# Side-chain swaps in a minibinder against ribosomal protein uS5

The target was small ribosomal subunit protein uS5.

Target sequence: MKTKGPEYIEQTIHVNRVAKVVKGGRRFSFNALVAAGDGMGRVGVGLGKANEITDAIRKATESAKRSMIRIPLLRGTIPFEVHGKYGAGYIVLKPASPGTGVIAGGPVRAIMESAGIRDILAKSLGSNNPHNLVKATMKGLEQLESAREVAKRRGISVNQLFGIESNGHGKETEDNAGEKPDREPTEA

Starting binder: MDLTLEELERLAEYLFDEKGADKVVFYVDGRPIVFVRRPGEPARISYREPGSSEIIHEEYDDFKEALEVLLDLLNESKDGFGFRIFRR

A model of the two together, with the target as the first chain:
């Protein structure tokens, strides 16, 4: 029986077969790499490994949901340029104006879309291996999460911290104010 | 990728039956393959041949035949594939 739960954005970034060499020859399993997010600033990536393809995907999906971070989003984009590195992976993420769209390769696009980013410029300057690239992307996004915490300590918005919107008095909306994952993700 | 038909059948069962999808877009080397399954309708698959700007649209009354076509497309890449599901 299916129940309607909260809508998550889930994308399987990559599924591949993996061979192991064991005493009796070669054995096979699957790796799956999944991005999951709420479309409103929460996003995570997860890795799963199993002998069966659907089990690998399920494990990766659950891992992605458990690893979500919350990033500040400003009018569908990120507040400032970040660089993420992991292994040979190197990604540059630049804010973009409304209407630009998500300019990114497949693995990075999946993460941006799951996070609810509508406009961004992403450029890979290193390895395009999906595992390194997605981890590098998350390392970049973690800097945005850290900036959110700094702004919180100072009692200002992320916009005010970096001078993106100079008029912070009188405005009722703060893009990252009070938005934390207060509820567990659904099992969906 | 050397996916077997049995493995793809299990994946299709997961996507269309368990997750409730009626459309899945697969990505093979960045190239989209659109696969649609709705009750009471032929399965549909849309894809582009390598090196062509033309999009091929095919329909199959036999779902297993549609999966065999999808299997060939997914196995064109050594690197594997990604996908995104869509629900009504």
């Amino acid at each position: 029986m299916k129940t309607k739960g909260p809508e998550y954005i889930e994308q399987t970034i990559h599924v591949n077969r993996v061979a192991k060499v064991v005493k009796g020859g070669r054995r096979f399993s699957f790796n799956a790499l999944v991005a999951a997010g709420d479309g409103m600033g929460r996003v995570g990536v997860g890795l799963g490994k199993a002998n069966e393809i659907t089990d690998a995907i399920r494990k990766a999906t659950e891992s992605a949901k458990r690893s979500m971070i919350r990033i500040p989003l400003l009018r569908g984009t990120i507040p400032f340029e970040v660089h993420g590195k992991y292994g040979a992976g190197y990604i540059v993420l630049k804010p973009a104006s409304p209407g630009t769209g998500v300019i990114a390769g497949g693995p990075v696009r999946a993460i941006m879309e799951s996070a609810g980013i509508r406009d961004i410029l992403a450029k890979s300057l290193g390895s395009n291996n999906p595992h390194n690239l997605v981890k590098a992307t998350m390392k970049g996004l973690e800097q945005l999460e850290s900036a959110r915490e700094v702004a919180k300590r100072r009692g200002i918005s992320v916009n005010q911290l970096f001078g993106i919107e100079s008029n912070g008095h009188g405005k009722e909306t703060e893009d990252n104010a009070g938005e934390k994952p207060d509820r567990e993700p659904t099992e969906a | 990728m050397d996916l077997t038909l049995e493995e793809l059948e299990r994946l299709a069962e997961y996507l269309f039956d368990e997750k409730g999808a009626d459309k899945v877009v697969f990505y093979v080397d960045g190239r989209p393959i659109v696969f649609v399954r709705r009750p009471g309708e032929p399965a549909r698959i849309s894809y582009r041949e390598p090196g062509s700007s033309e999009i091929i649209h095919e329909e199959y009354d036999d779902f297993k035949e549609a999966l065999e076509v999808l299997l060939d497309l997914l196995n064109e890449s050594k690197d594997g594939f990604g996908f995104r599901i869509f629900r009504r």

All structures and outcomes here were computed, and none has been confirmed by experiment.

## R10H and G80L

The first candidate, R10H with G80L, came out far behind the starting design in the prediction. No reliable binding arrangement emerged. The binder's Arg10 had formed a salt bridge with target Glu52, and its loop residue Gly80 had grazed target His14 and Val15. Lost charge or added bulk could have been responsible.

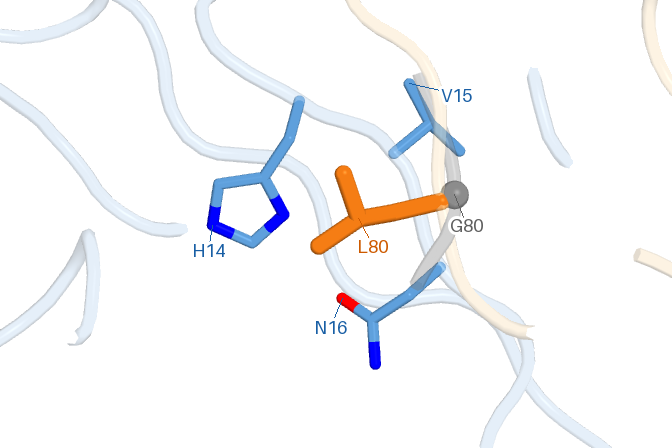
G80L near target His14, Val15 and Asn16, with the old side chain gray, the new one orange and target residues blue. Dashes in these pictures mark polar contacts in a single prediction; the text goes by what most predictions agree on, which may be fewer bonds.

## K19R, R48Y and I55V

Together, K19R, R48Y and I55V were computed to be favorable, giving a new best design so far. Arg19, in the binder's first helix, kept the salt bridge that lysine had made with target Glu10. Strand positions 48 and 55 made no lasting target contact before or after, so the contacts left the gain unexplained.

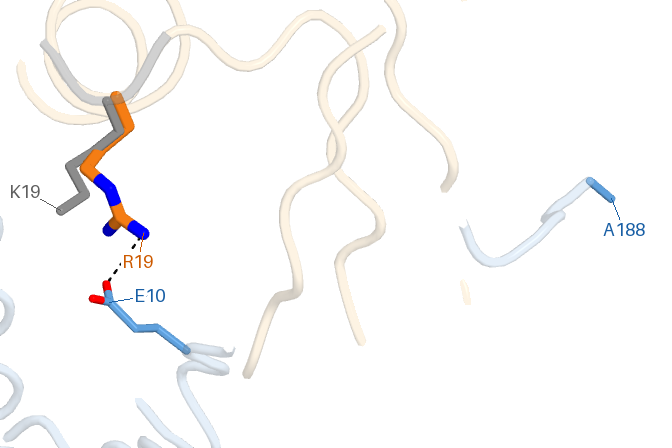
K19R with target Glu10 and Ala188.

## Y14R

Y14R was predicted to diminish binding sharply. The binder's Tyr14 had rested against Thr54, Ile57 and Arg58 on a target helix, and with arginine the model could not place the binder reliably. The swap probably removed a broad packing surface while bringing positive charge close to Arg58.

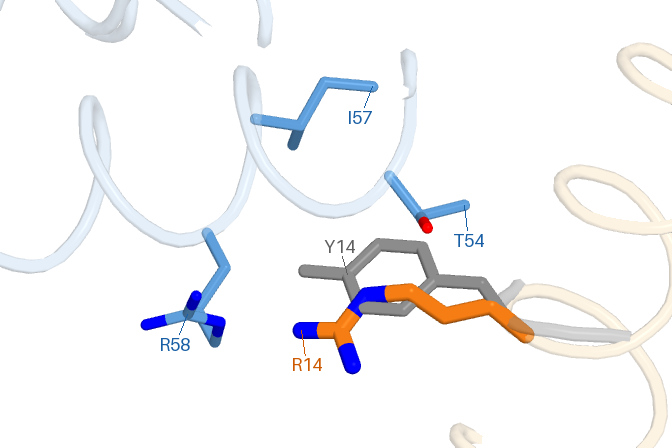
Y14R with target Thr54, Ile57 and Arg58.

## F81L

F81L brought a large predicted loss. In the binder's fifth strand, Leu81 kept the backbone hydrogen bond with target Val15 but lost phenylalanine's packing against it. The bond from binder Asp79 to target His14 also vanished. Leucine, though hydrophobic, apparently could not cover the same surface as the ring.

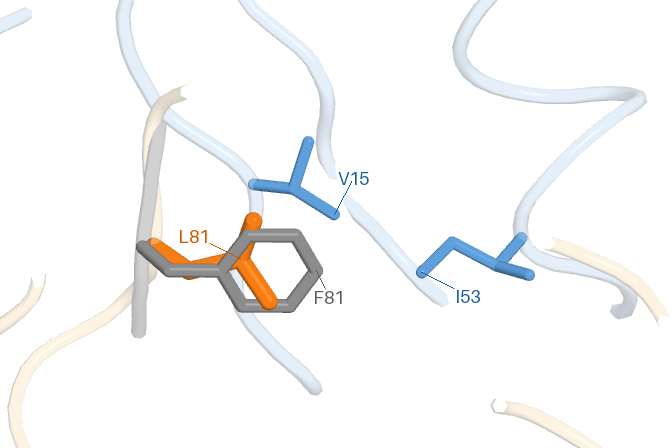
F81L with target Val15 and Ile53.

## R19K and G82Y

The candidate carrying R19K and G82Y fell far behind in the prediction, with no dependable pose. Binder Arg19 had paired with target Glu10, and Gly82 had brushed target Thr12, Ile13 and His14. Because lysine had made the same salt bridge in the starting design, crowding by tyrosine seemed the likelier cause.

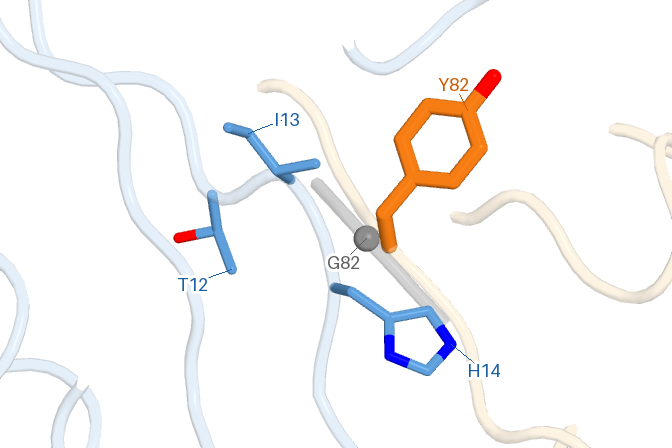
G82Y with target Thr12, Ile13 and His14.

## E18D and G80E

E18D with G80E was computed to be strongly unfavorable. The binder's placement became uncertain. Its Glu18 had formed a salt bridge with target Arg58, which the shorter aspartate might struggle to reach. Glutamate at position 80 also added bulk and charge beside target His14 and Val15, so either swap could have mattered.

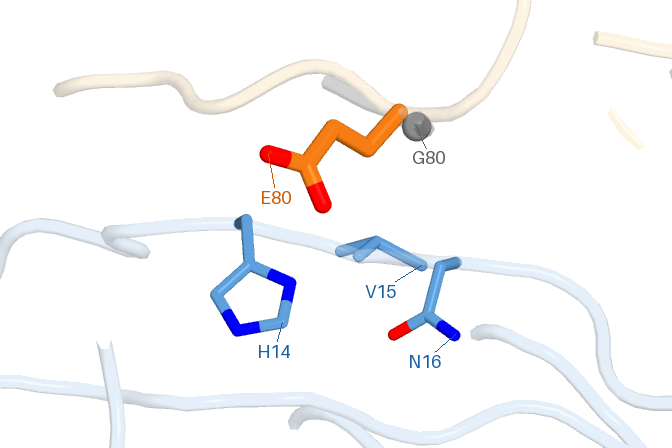
G80E with target His14, Val15 and Asn16.

## K23P and F83T

A large predicted loss followed K23P and F83T. No trustworthy complex was modelled. Binder Phe83 had shared a backbone hydrogen bond with target Thr12 and nestled against Thr12 and Ile57, a span threonine was probably too small to cover. Lys23 had no persistent target contact, but proline might have disrupted the binder's first strand.

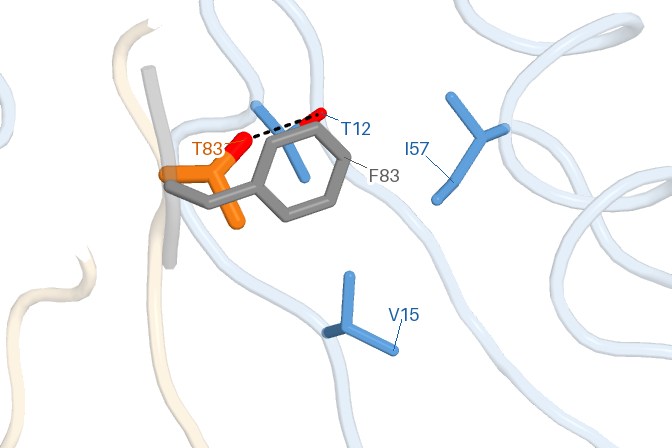
F83T with target Thr12, Val15 and Ile57.

## F83H and R88N

F83H and R88N came out behind in the prediction. The binder's His83 kept the backbone bond and packing with target Thr12 and added a hydrogen bond to it, but lost Ile57. Binder Phe81 gained contact with target Ile53, while terminal position 88 stayed unengaged. The smaller, more polar ring probably suited Ile57 less well.

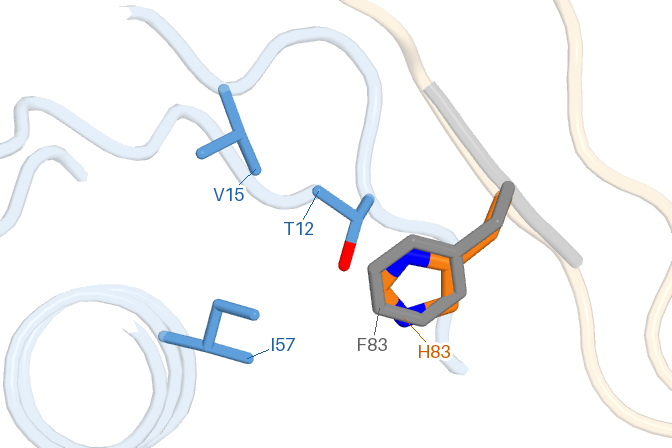
F83H with target Thr12, Val15 and Ile57.

## V69A

V69A was predicted to boost binding, and this candidate became the best design so far. Neither residue at this position in the binder's second helix touched the target consistently. The pose shifted, suggesting an indirect effect of the smaller side chain that the contacts did not explain.

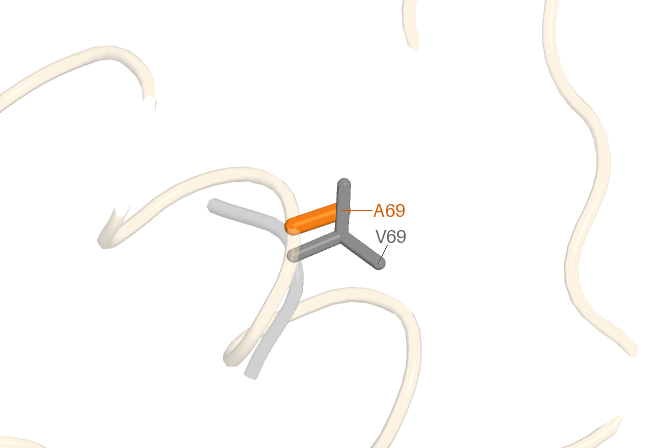
V69A, with no target residue close enough to be drawn.

## E7R

The swap E7R was computed to be highly unfavorable. In the binder's first helix, Glu7 had made a salt bridge with target Arg17 and lain against Phe30. With arginine there, no convincing pose remained, plausibly because the charge reversal turned attraction into repulsion.

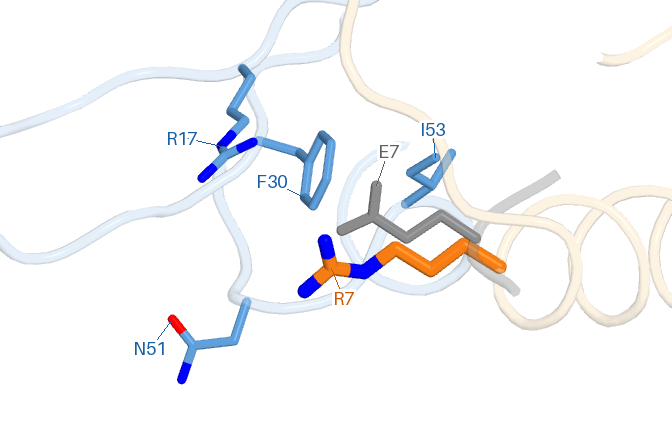
E7R with target Arg17, Phe30, Asn51 and Ile53.

## L11E and F81L

Combining L11E and F81L produced a large predicted loss. The model found no settled arrangement. Binder Leu11 had leaned on target Ile53, and Phe81 on Val15. F81L had already fared poorly alone, so the cost of placing a charge beside the hydrophobic Ile53 could not be separated out.

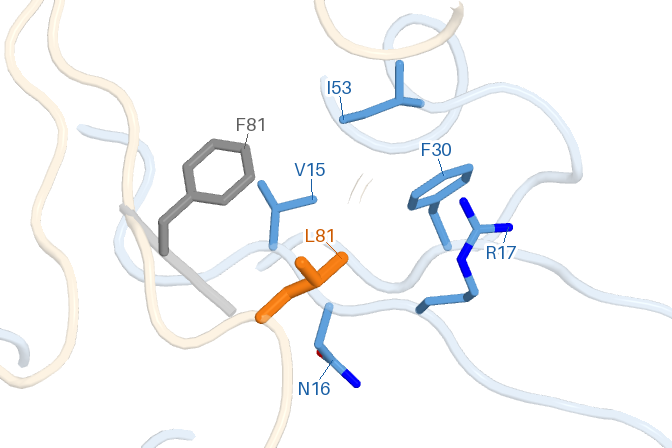
F81L, with the variant laid onto the earlier design's pose, near target Val15, Phe30 and Ile53.

## D79T and F83Y

D79T with F83Y came out about level in the prediction, and neither was kept. Binder Thr79 preserved the hydrogen bond to target His14, which used the binder's backbone. Tyr83 retained phenylalanine's contacts, including target Ile57, and added a hydrogen bond to Thr12. Binder Tyr48 also bonded to the backbone of target Arg183. The extra bonds brought no net advantage, but a full-sized aromatic ring appeared sufficient.

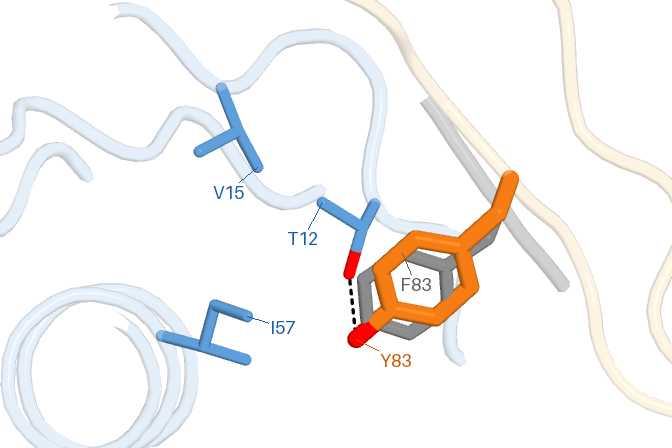
F83Y with target Thr12, Val15 and Ile57.

## F81L on the design carrying Ala69

Made alone in the best design so far, F81L was predicted to diminish binding. Binder Leu81 again held the backbone bond with target Val15 without packing against it, and binder Met1 lost touch with target Phe30. The loss was milder than before, but again suggested that backbone pairing needed the ring's support.

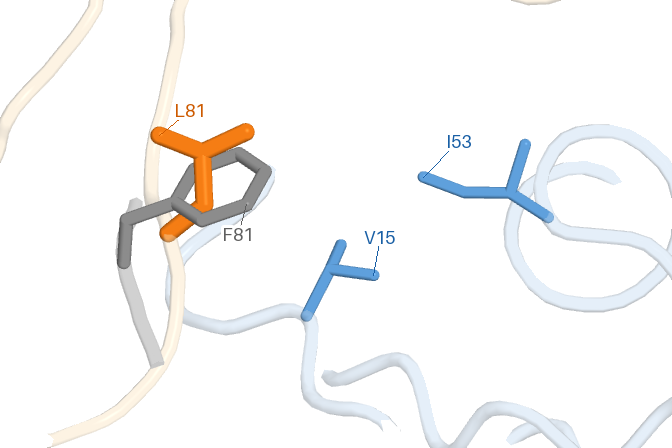
F81L with target Val15 and Ile53.

## R10N, L11Y and G82Y

R10N, L11Y and G82Y together landed far behind in the prediction. No credible pose survived. The swaps removed the binder's positive partner for target Glu52, enlarged its side chain against target Ile53, and put a ring beside the target strand at Thr12 to His14. Any of these could have contributed.

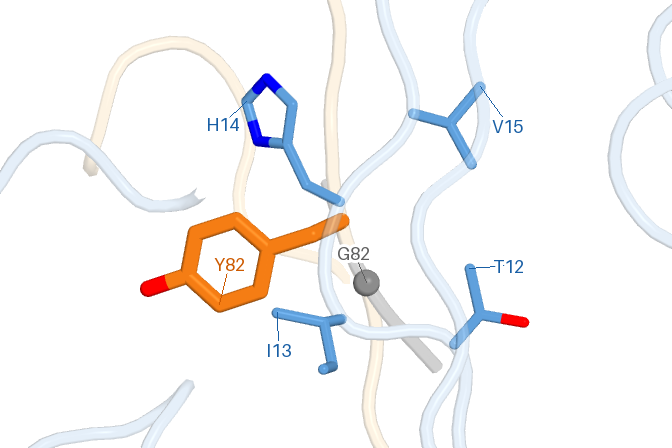
G82Y with target Thr12, Ile13, His14 and Val15.

## E49K and D79E

E49K and D79E yielded a predicted gain and were carried forward. The binder's Glu79 made the same backbone hydrogen bond to target His14 as aspartate had, and loop position 49 had no stable target contact with either charge. The contacts did not show which swap helped, or why.

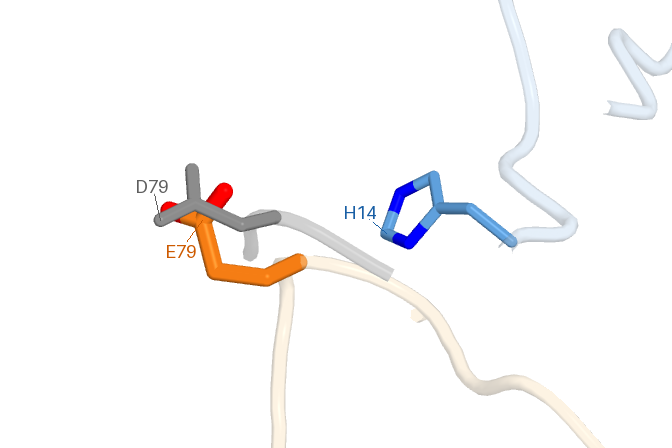
D79E with target His14.

## S46A

S46A left predicted binding essentially unchanged and was not adopted. Ser46, in the binder's third strand, had made no lasting target contact, and alanine only skimmed target Pro185 and Thr186. Such glancing contact apparently added little.

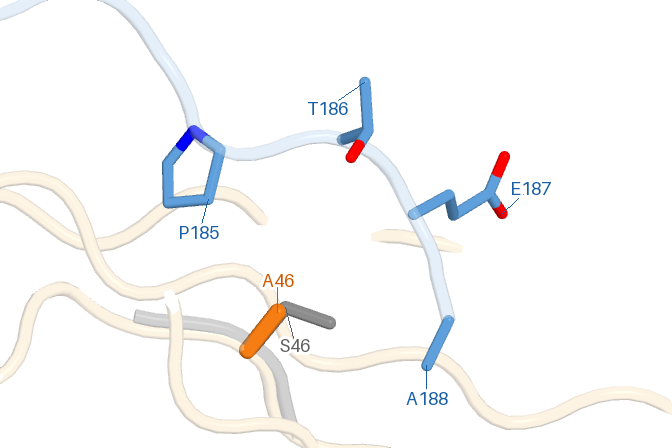
S46A with target Pro185, Thr186, Glu187 and Ala188.

## S46A, K78P and E79D

The candidate with S46A, K78P and E79D was computed to be roughly neutral and was set aside. Binder positions 46 and 78 stayed unengaged, Asp79 kept the backbone bond to target His14, and binder Asp2 gained a salt bridge with target Arg17. Position 79 again seemed tolerant, as expected for a backbone contact.

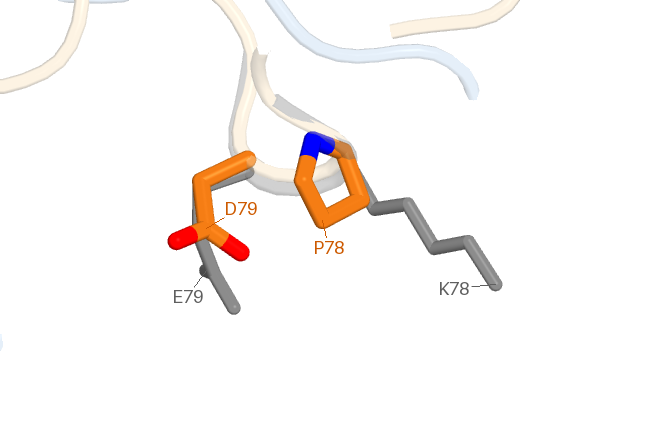
E79D and K78P, with no target residue close enough to be drawn.

## What the target wants from a binder

The overall best design carried K19R, R48Y, E49K, I55V, V69A and D79E. It came out far ahead of the start in the prediction, with a confidently modelled interface.

Final binder: MDLTLEELERLAEYLFDERGADKVVFYVDGRPIVFVRRPGEPARISYYKPGSSEVIHEEYDDFKEALEALLDLLNESKEGFGFRIFRR

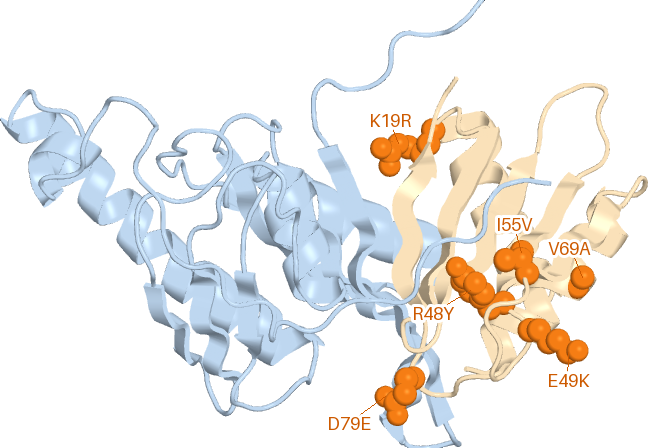
The final complex, with the target pale blue, the binder pale orange and side chains that differed from the start as orange spheres.

The predictions favored a binder strand paired with target Thr12 and Val15 and backed by aromatic rings: phenylalanine at 81, and phenylalanine or tyrosine at 83 to reach target Ile57. Binder position 79 accepted aspartate, glutamate or threonine.

Along the binder's first helix, they favored Tyr14 against target Thr54, Ile57 and Arg58, and acidic Glu7 facing target Arg17. The best design also kept Leu11 against target Ile53, and salt bridges from binder Glu18, Arg19 and Arg84 to target Arg58, Glu10 and Glu113, respectively. Binder Met1 and Leu3 covered target Phe30. These further contacts were never tested singly.

The predictions argued against arginine at binder positions 7 and 14, and leucine at 81. Smaller polar residues at 83 and replacements for Gly80 or Gly82 also looked risky, although they were always accompanied by other swaps. The predicted gains came from candidates that preserved the central contacts, with conservative swaps at the interface or changes away from it.